# Recognizing an apolar surface on a V-ATPase F subunit

Exposed β-strands pose a double problem for a binder: their apolar side chains invite burial, but any backbone groups stripped of water need new hydrogen-bond partners. In this case a helical minibinder of 84 residues faced such a surface on the vacuolar H+-transporting two-sector ATPase F subunit from Gammaproteobacteria.

Target sequence: MSIPHYIGDADTAAALRLAGVQVYVPGEDEDAEALFQQRLAETDFLLLGTAFARRLPPQTLKAALQAGQPLVAVIPDVLGREDFIGESVRLRRELGWGSTT

Starting binder: MSEREKKFLELFEKLIKKYGLKRAERYREMFEFILKESDRKKQRAWLAILGEFMINELIEGGKSEKEIEKFRKEFEKIVEKILQ

All structures, and the effects of every sequence change, were inferred from computational prediction rather than measured. Each trial was compared with the baseline, the best design up to that point. Below, target residues are identified as such, and all others belong to the binder.

## The central strands and their flanks

Trial 1 combined Phe53Lys and Glu65Met, and the calculation strongly disfavored the pair. On helix 3, Phe53 had covered target strand residues Phe45, Leu46, Leu47, Leu71, Val72 and Ala73, while Glu65 on helix 4 formed a salt bridge with target Arg93. No reliable binding mode remained. Burying a charge was a likely cost, although the lost bridge may have contributed.

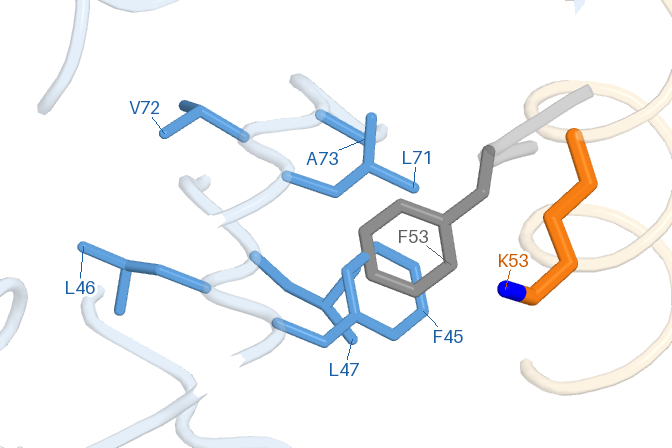
Phe53Lys (old side chain gray, new orange) beside target Phe45, Leu47 and Leu71 (blue). Each close-up shows one of several predicted models, with close polar atoms joined by dashes; some don't hold up in repeat predictions, and the text doesn't count them.

With Arg23His and Glu52Ala in trial 2, the modelled interface improved. Loop residue 23 gave up hydrogen bonds to the backbone of target Leu65 and Gln66 but stayed against target Gly68 and Leu71. Position 52 exchanged target Ile75 for Phe84, which the binder's Ile55 now also reached, and Asn56 gained a hydrogen bond to the target's Val74 backbone. Removing a carboxylate from apolar surroundings may have helped. Both replacements entered the baseline.

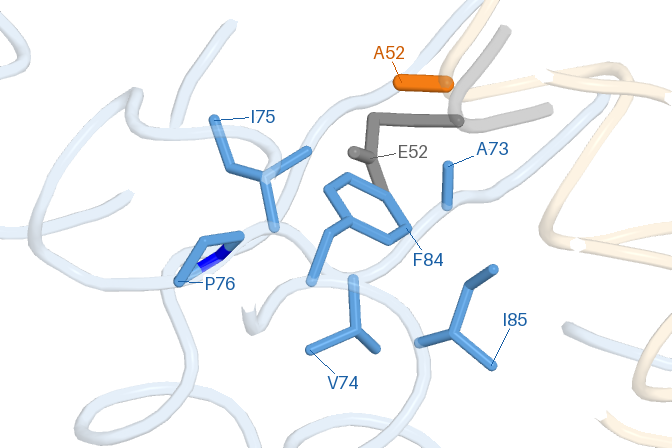
Glu52Ala with target Val74, Ile75 and Phe84.

Trial 3, Tyr27Lys with Ile55Glu, was predicted to be very harmful. Tyr27 on helix 2 had rested on target Leu71, and Ile55 on target Phe84. With charges at both packing positions, the binder could not be placed with confidence, and either change might have been responsible.

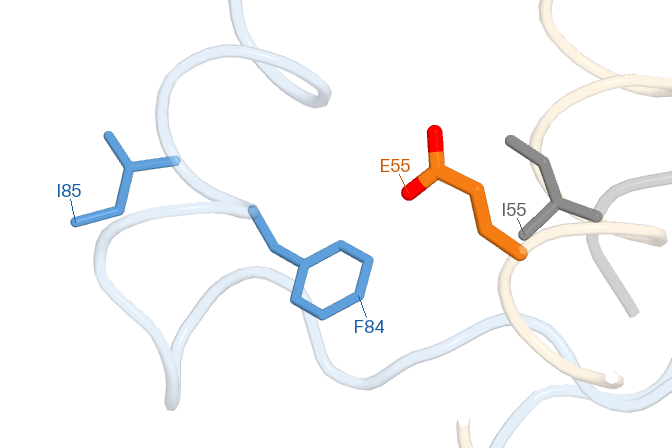
Ile55Glu near target Phe84 and Ile85.

Tyr27Phe, Phe53Ile and Glu76Asn made up trial 4, in which the modelled interface deteriorated sharply. Glu76 had lacked a consistent partner, so the loss of a credible complex pointed toward the rings beside target Leu71. Branched isoleucine, though apolar, may not reproduce the broad face of phenylalanine.

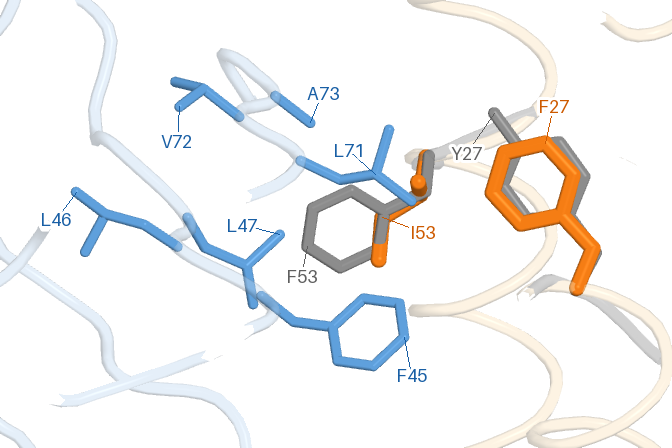
Phe53Ile and Tyr27Phe overlaid on the earlier pose, with target Phe45, Leu47 and Leu71.

## Helices 3 and 4 of the binder

In trial 5, Ile68Leu and Arg72Tyr were disfavored. Leu68 preserved contact with target Ile85, and Tyr72 reached target Phe84 and Ile85, whereas the baseline's arginine had no stable partner. Glu65, however, lost its contact with target Val89. Added apolar packing did not guarantee a better prediction.

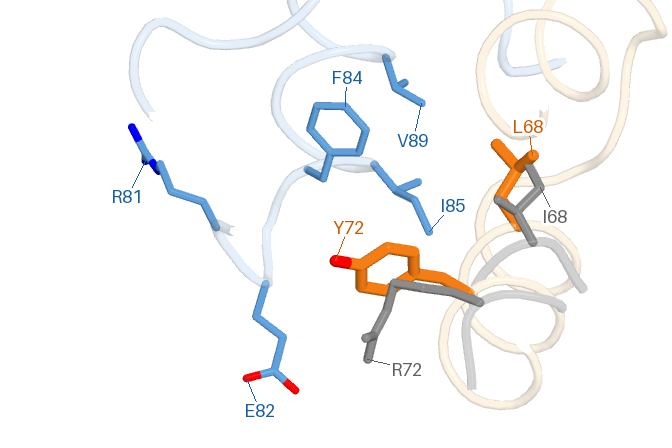
Arg72Tyr and Ile68Leu with target Phe84, Ile85 and Val89.

Trial 6 introduced Asn56Asp, Glu60Lys, Ser64Asn and Ile68Gln, a set predicted to be severely harmful. Target Arg92 had formed a hydrogen bond with Asn56 and a salt bridge with Glu60. Charge reversal at 60 could explain why no dependable arrangement emerged, as could aspartate's inability to donate a hydrogen bond near the target's Val74 backbone.

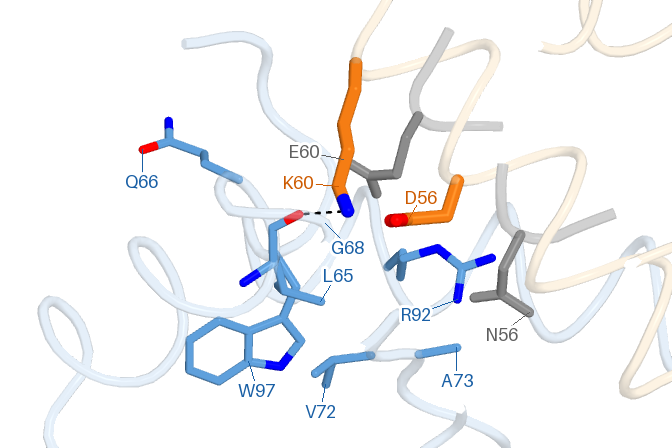
Asn56Asp and Glu60Lys with target Leu65, Ala73 and Arg92.

The calculation strongly disfavored trial 7, comprising Phe53Tyr, Ile55Glu and Arg72Pro. The binder's placement became uncertain, with several possible causes: a hydroxyl on the target's apolar strands, a charge beside target Phe84, and a proline within helix 4.

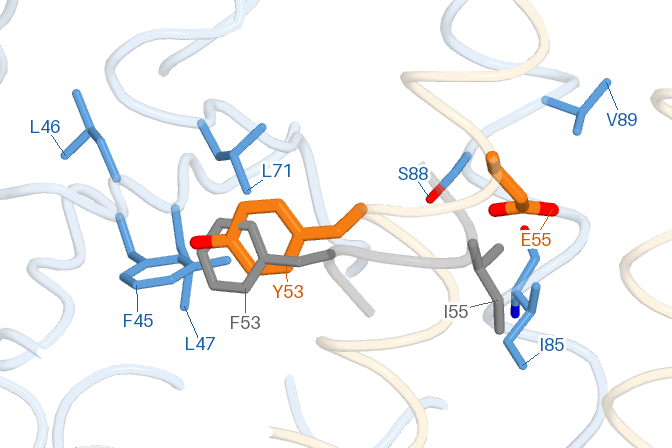
Phe53Tyr and Ile55Glu with target Phe45, Leu71 and Ile85.

Under Trp46Ile, Ala48Tyr and Ile59Gln in trial 8, the modelled interface deteriorated greatly. Trp46 had lain against target Met1 and Pro4 and hydrogen-bonded to the target's Ala19 backbone. Isoleucine, which cannot make that bond, simply touched the alanine. Tyr48 found new packing on target Leu79, Phe84, Ile85 and Ser88, but the binder moved, and positions 56, 59 and 60 lost their interactions with target Arg92.

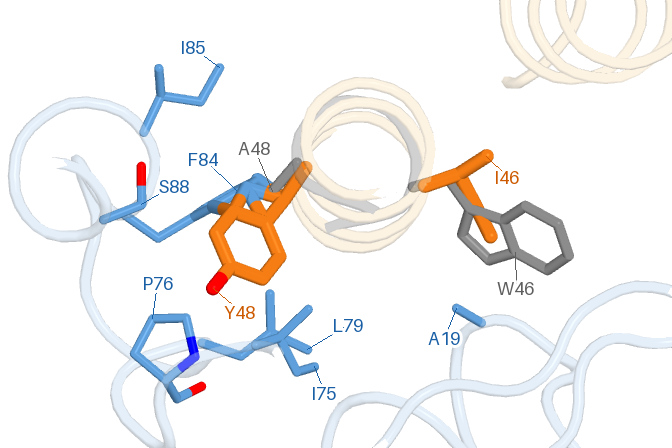
Trp46Ile and Ala48Tyr with target Ala19, Leu79 and Phe84, the old binder overlaid on the new pose.

Trial 9 brought Tyr27Leu, Ile59Asp, Glu65Asn and Glu69Leu, and was heavily disfavored. Tyr27, Ile59 and Glu65 had leaned on target Leu71, Arg92 and Val89, respectively. No trustworthy complex resulted, so an acid introduced near the target's arginine was evidently no safeguard against the combined changes.

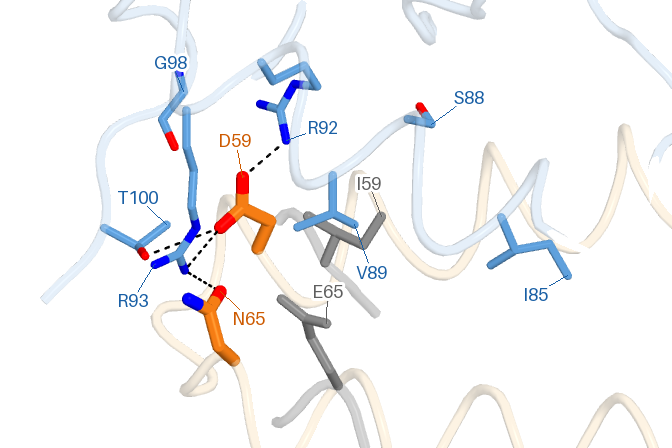
Ile59Asp and Glu65Asn with target Val89, Arg92 and Arg93.

## The strand backbone and neighboring surfaces

Arg26Lys, Phe33Tyr, Trp46Tyr and Asn56Gln, in trial 10, were predicted to be helpful. Lys26 surrendered hydrogen bonds to target Asp44, Gly68 and Gln69 but added packing against target Phe45. Both new tyrosines kept a ring on target Met1, although the bond to target Ala19 disappeared, as did Ile49's contact with target Leu16. The longer Gln56 retained the bond to the target's Val74 backbone and reached target Leu65, while releasing target Arg92. Better packing may have outweighed the lost hydrogen bonds. All four were carried forward.

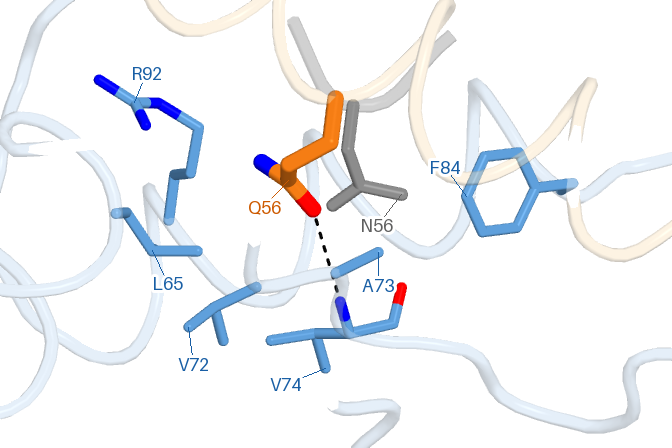
Asn56Gln with target Leu65, Ala73 and Val74.

In trial 11, Phe53Leu, Gln56Ser and Glu60Arg were strongly disfavored. The model found no convincing fit. Leucine probably covered less of the strands, serine may have fallen short of target Val74, and arginine put a like charge where Glu60 had paired with target Arg92.

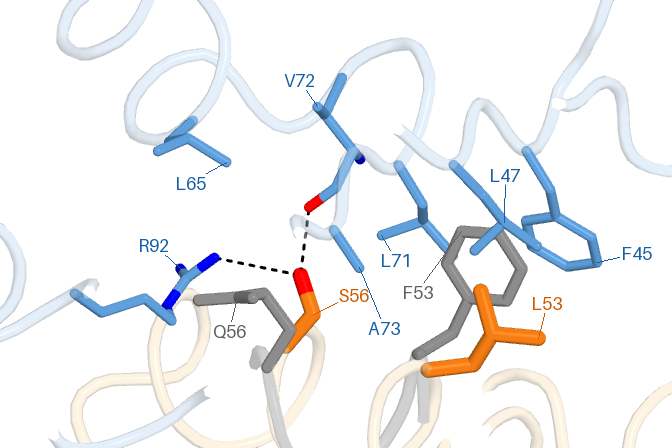
Phe53Leu and Gln56Ser with target Phe45, Leu65 and Ala73.

Trial 12 paired Lys42Met with Glu65Pro, and the modelled interface deteriorated badly. Met42 still met target Ala19, and position 65 lost only a glancing contact with target Val89. The binder shifted, gaining a salt bridge from Glu76 to target Arg90. These contacts did not explain so large a decline, though proline may have disturbed helix 4.

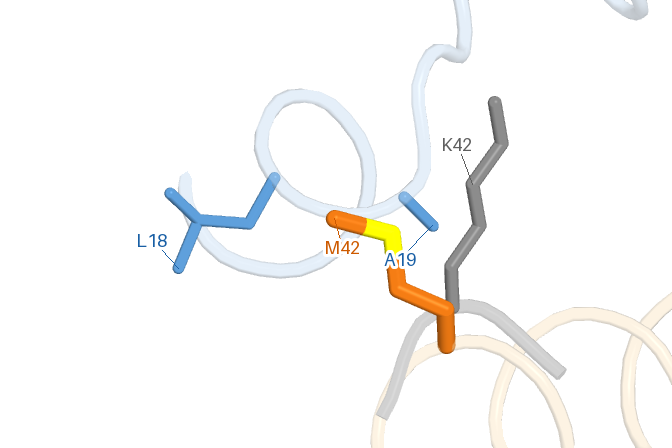
Lys42Met beside target Leu18 and Ala19.

## The target's C-terminal segment and the adjoining strands

The calculation favored Ala48Gly, Glu69Asp and Arg72Met in trial 13. Arg72 had by then settled against target Ile85; in the repositioned complex, Met72 lay against target Leu95, a plausible match of apolar side chains. Gly48 only grazed target Trp97, and Asp69 had no lasting contact. Their separate contributions were unresolved, and all three joined the baseline.

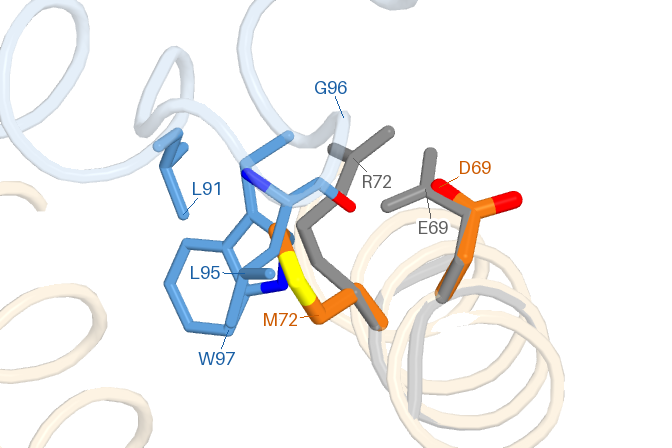
Arg72Met and Glu69Asp with target Leu95 and Trp97, the old binder overlaid on the new pose.

Tyr46Thr with Phe53Arg, trial 14, was predicted to be highly harmful. It removed the rings covering target Met1 and Pro4 and the central strands, leaving no well-defined complex. Like lysine earlier, arginine at 53 presumably mismatched its apolar surroundings.

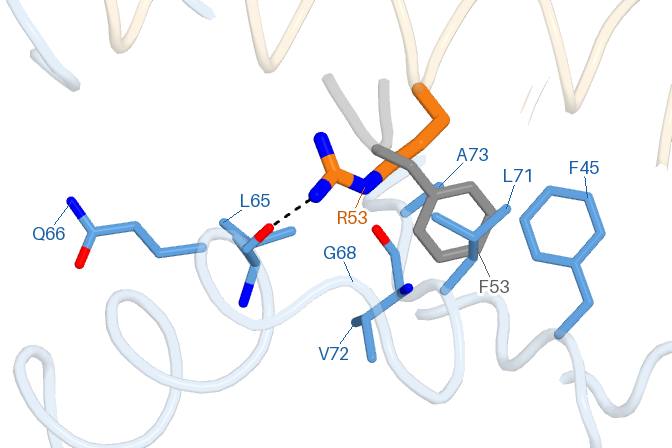
Phe53Arg with target Phe45, Leu71 and Ala73.

Trial 15 combined Ile55Glu with Val79Ala, and the modelled interface improved. Ile55 had been merely brushing target Leu95, whereas Glu55 formed a salt bridge with target Arg92 as the binder moved again. Position 79 had no regular contact before or after, making the bridge the likelier cause. In trials 3 and 7, Ile55Glu had come with different companions and had replaced packing on target Phe84, so context appeared to matter. Both replacements were retained.

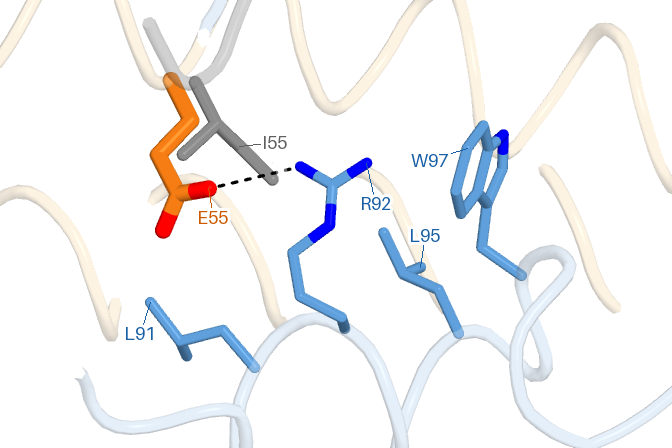
Ile55Glu with target Arg92, Leu95 and Trp97.

Glu29Gln, Ala45Leu, Ala52Leu and Asp69Glu were disfavored in trial 16. Gln29 removed a like charge near target Asp44 but lost touch with target Met1. Leu45 packed against target Leu16 and Ala19, while Leu52 made only faint contacts. The added bulk may have driven the accompanying shift, in which Tyr46 traded target Met1 for a backbone bond to target Ala19, Lys26 left target Phe45, and Gln56 lost its bond to target Val74.

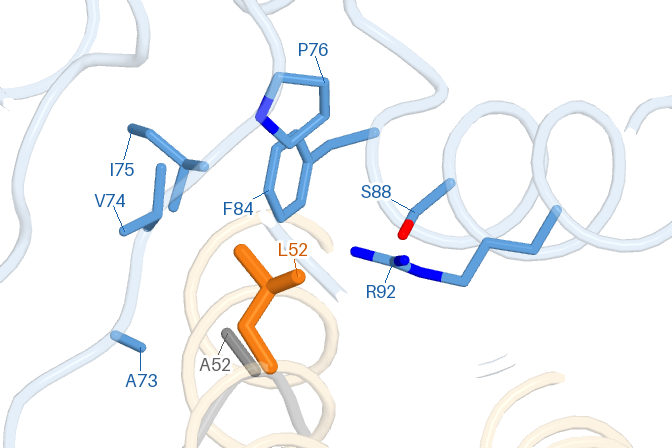
Ala52Leu with target Ala73, Ile75, Pro76 and Arg92.

For trial 17, Ile49Val, Phe53Glu, Glu55Gln and Gln56Phe were predicted to be very harmful. They shortened the side chain on target Leu47, put a carboxylate on the apolar strands, and removed the groups bonded to target Arg92 and Val74. Any of these could have contributed to the absence of a reliable binding mode.

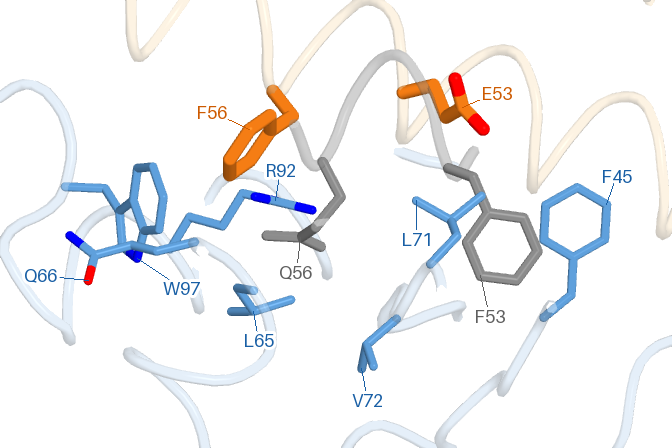
Phe53Glu and Gln56Phe with target Phe45, Leu65 and Leu71.

## The whole interface

The best design was that of trial 15. The calculation favored it greatly over the starting binder and predicted its interface with confidence.

Final binder: MSEREKKFLELFEKLIKKYGLKHAEKYREMFEYILKESDRKKQRAYLGILGAFMEQELIEGGKSEKEIDKFMKEFEKIAEKILQ

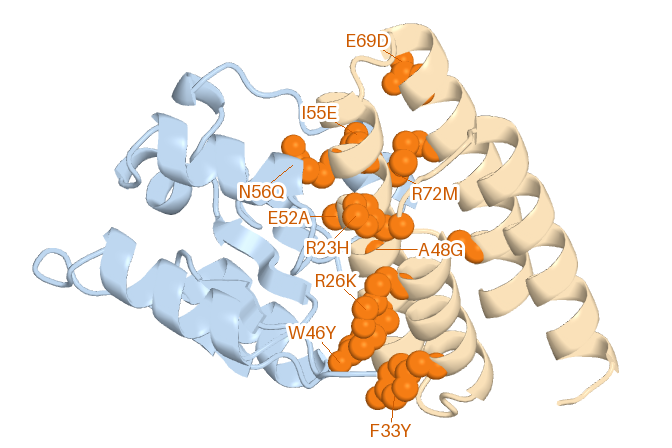
The final complex, with the target pale blue, the binder pale orange and side chains differing from the start as orange spheres.

The predictions favored phenylalanine at 53 over the target's strands, surrounded by the packing of Tyr27, Met30 and Ile49. Every variant lacking Phe53 fared far worse, although none changed it alone. Favored designs also kept aromatic rings at 33 and 46 against target Met1, and an amide at 56 able to hydrogen-bond to the strand backbone. Toward the edges, the preferred combination had His23 and Lys26 on target Leu71, a small Ala52, Glu60 against target Leu65, and Glu55 paired with target Arg92.

The calculation disfavored combinations that put charge or an aliphatic side chain at 53, a positive residue at 60, or proline in helix 4, as well as those that gained bulky peripheral contacts at the expense of established ones.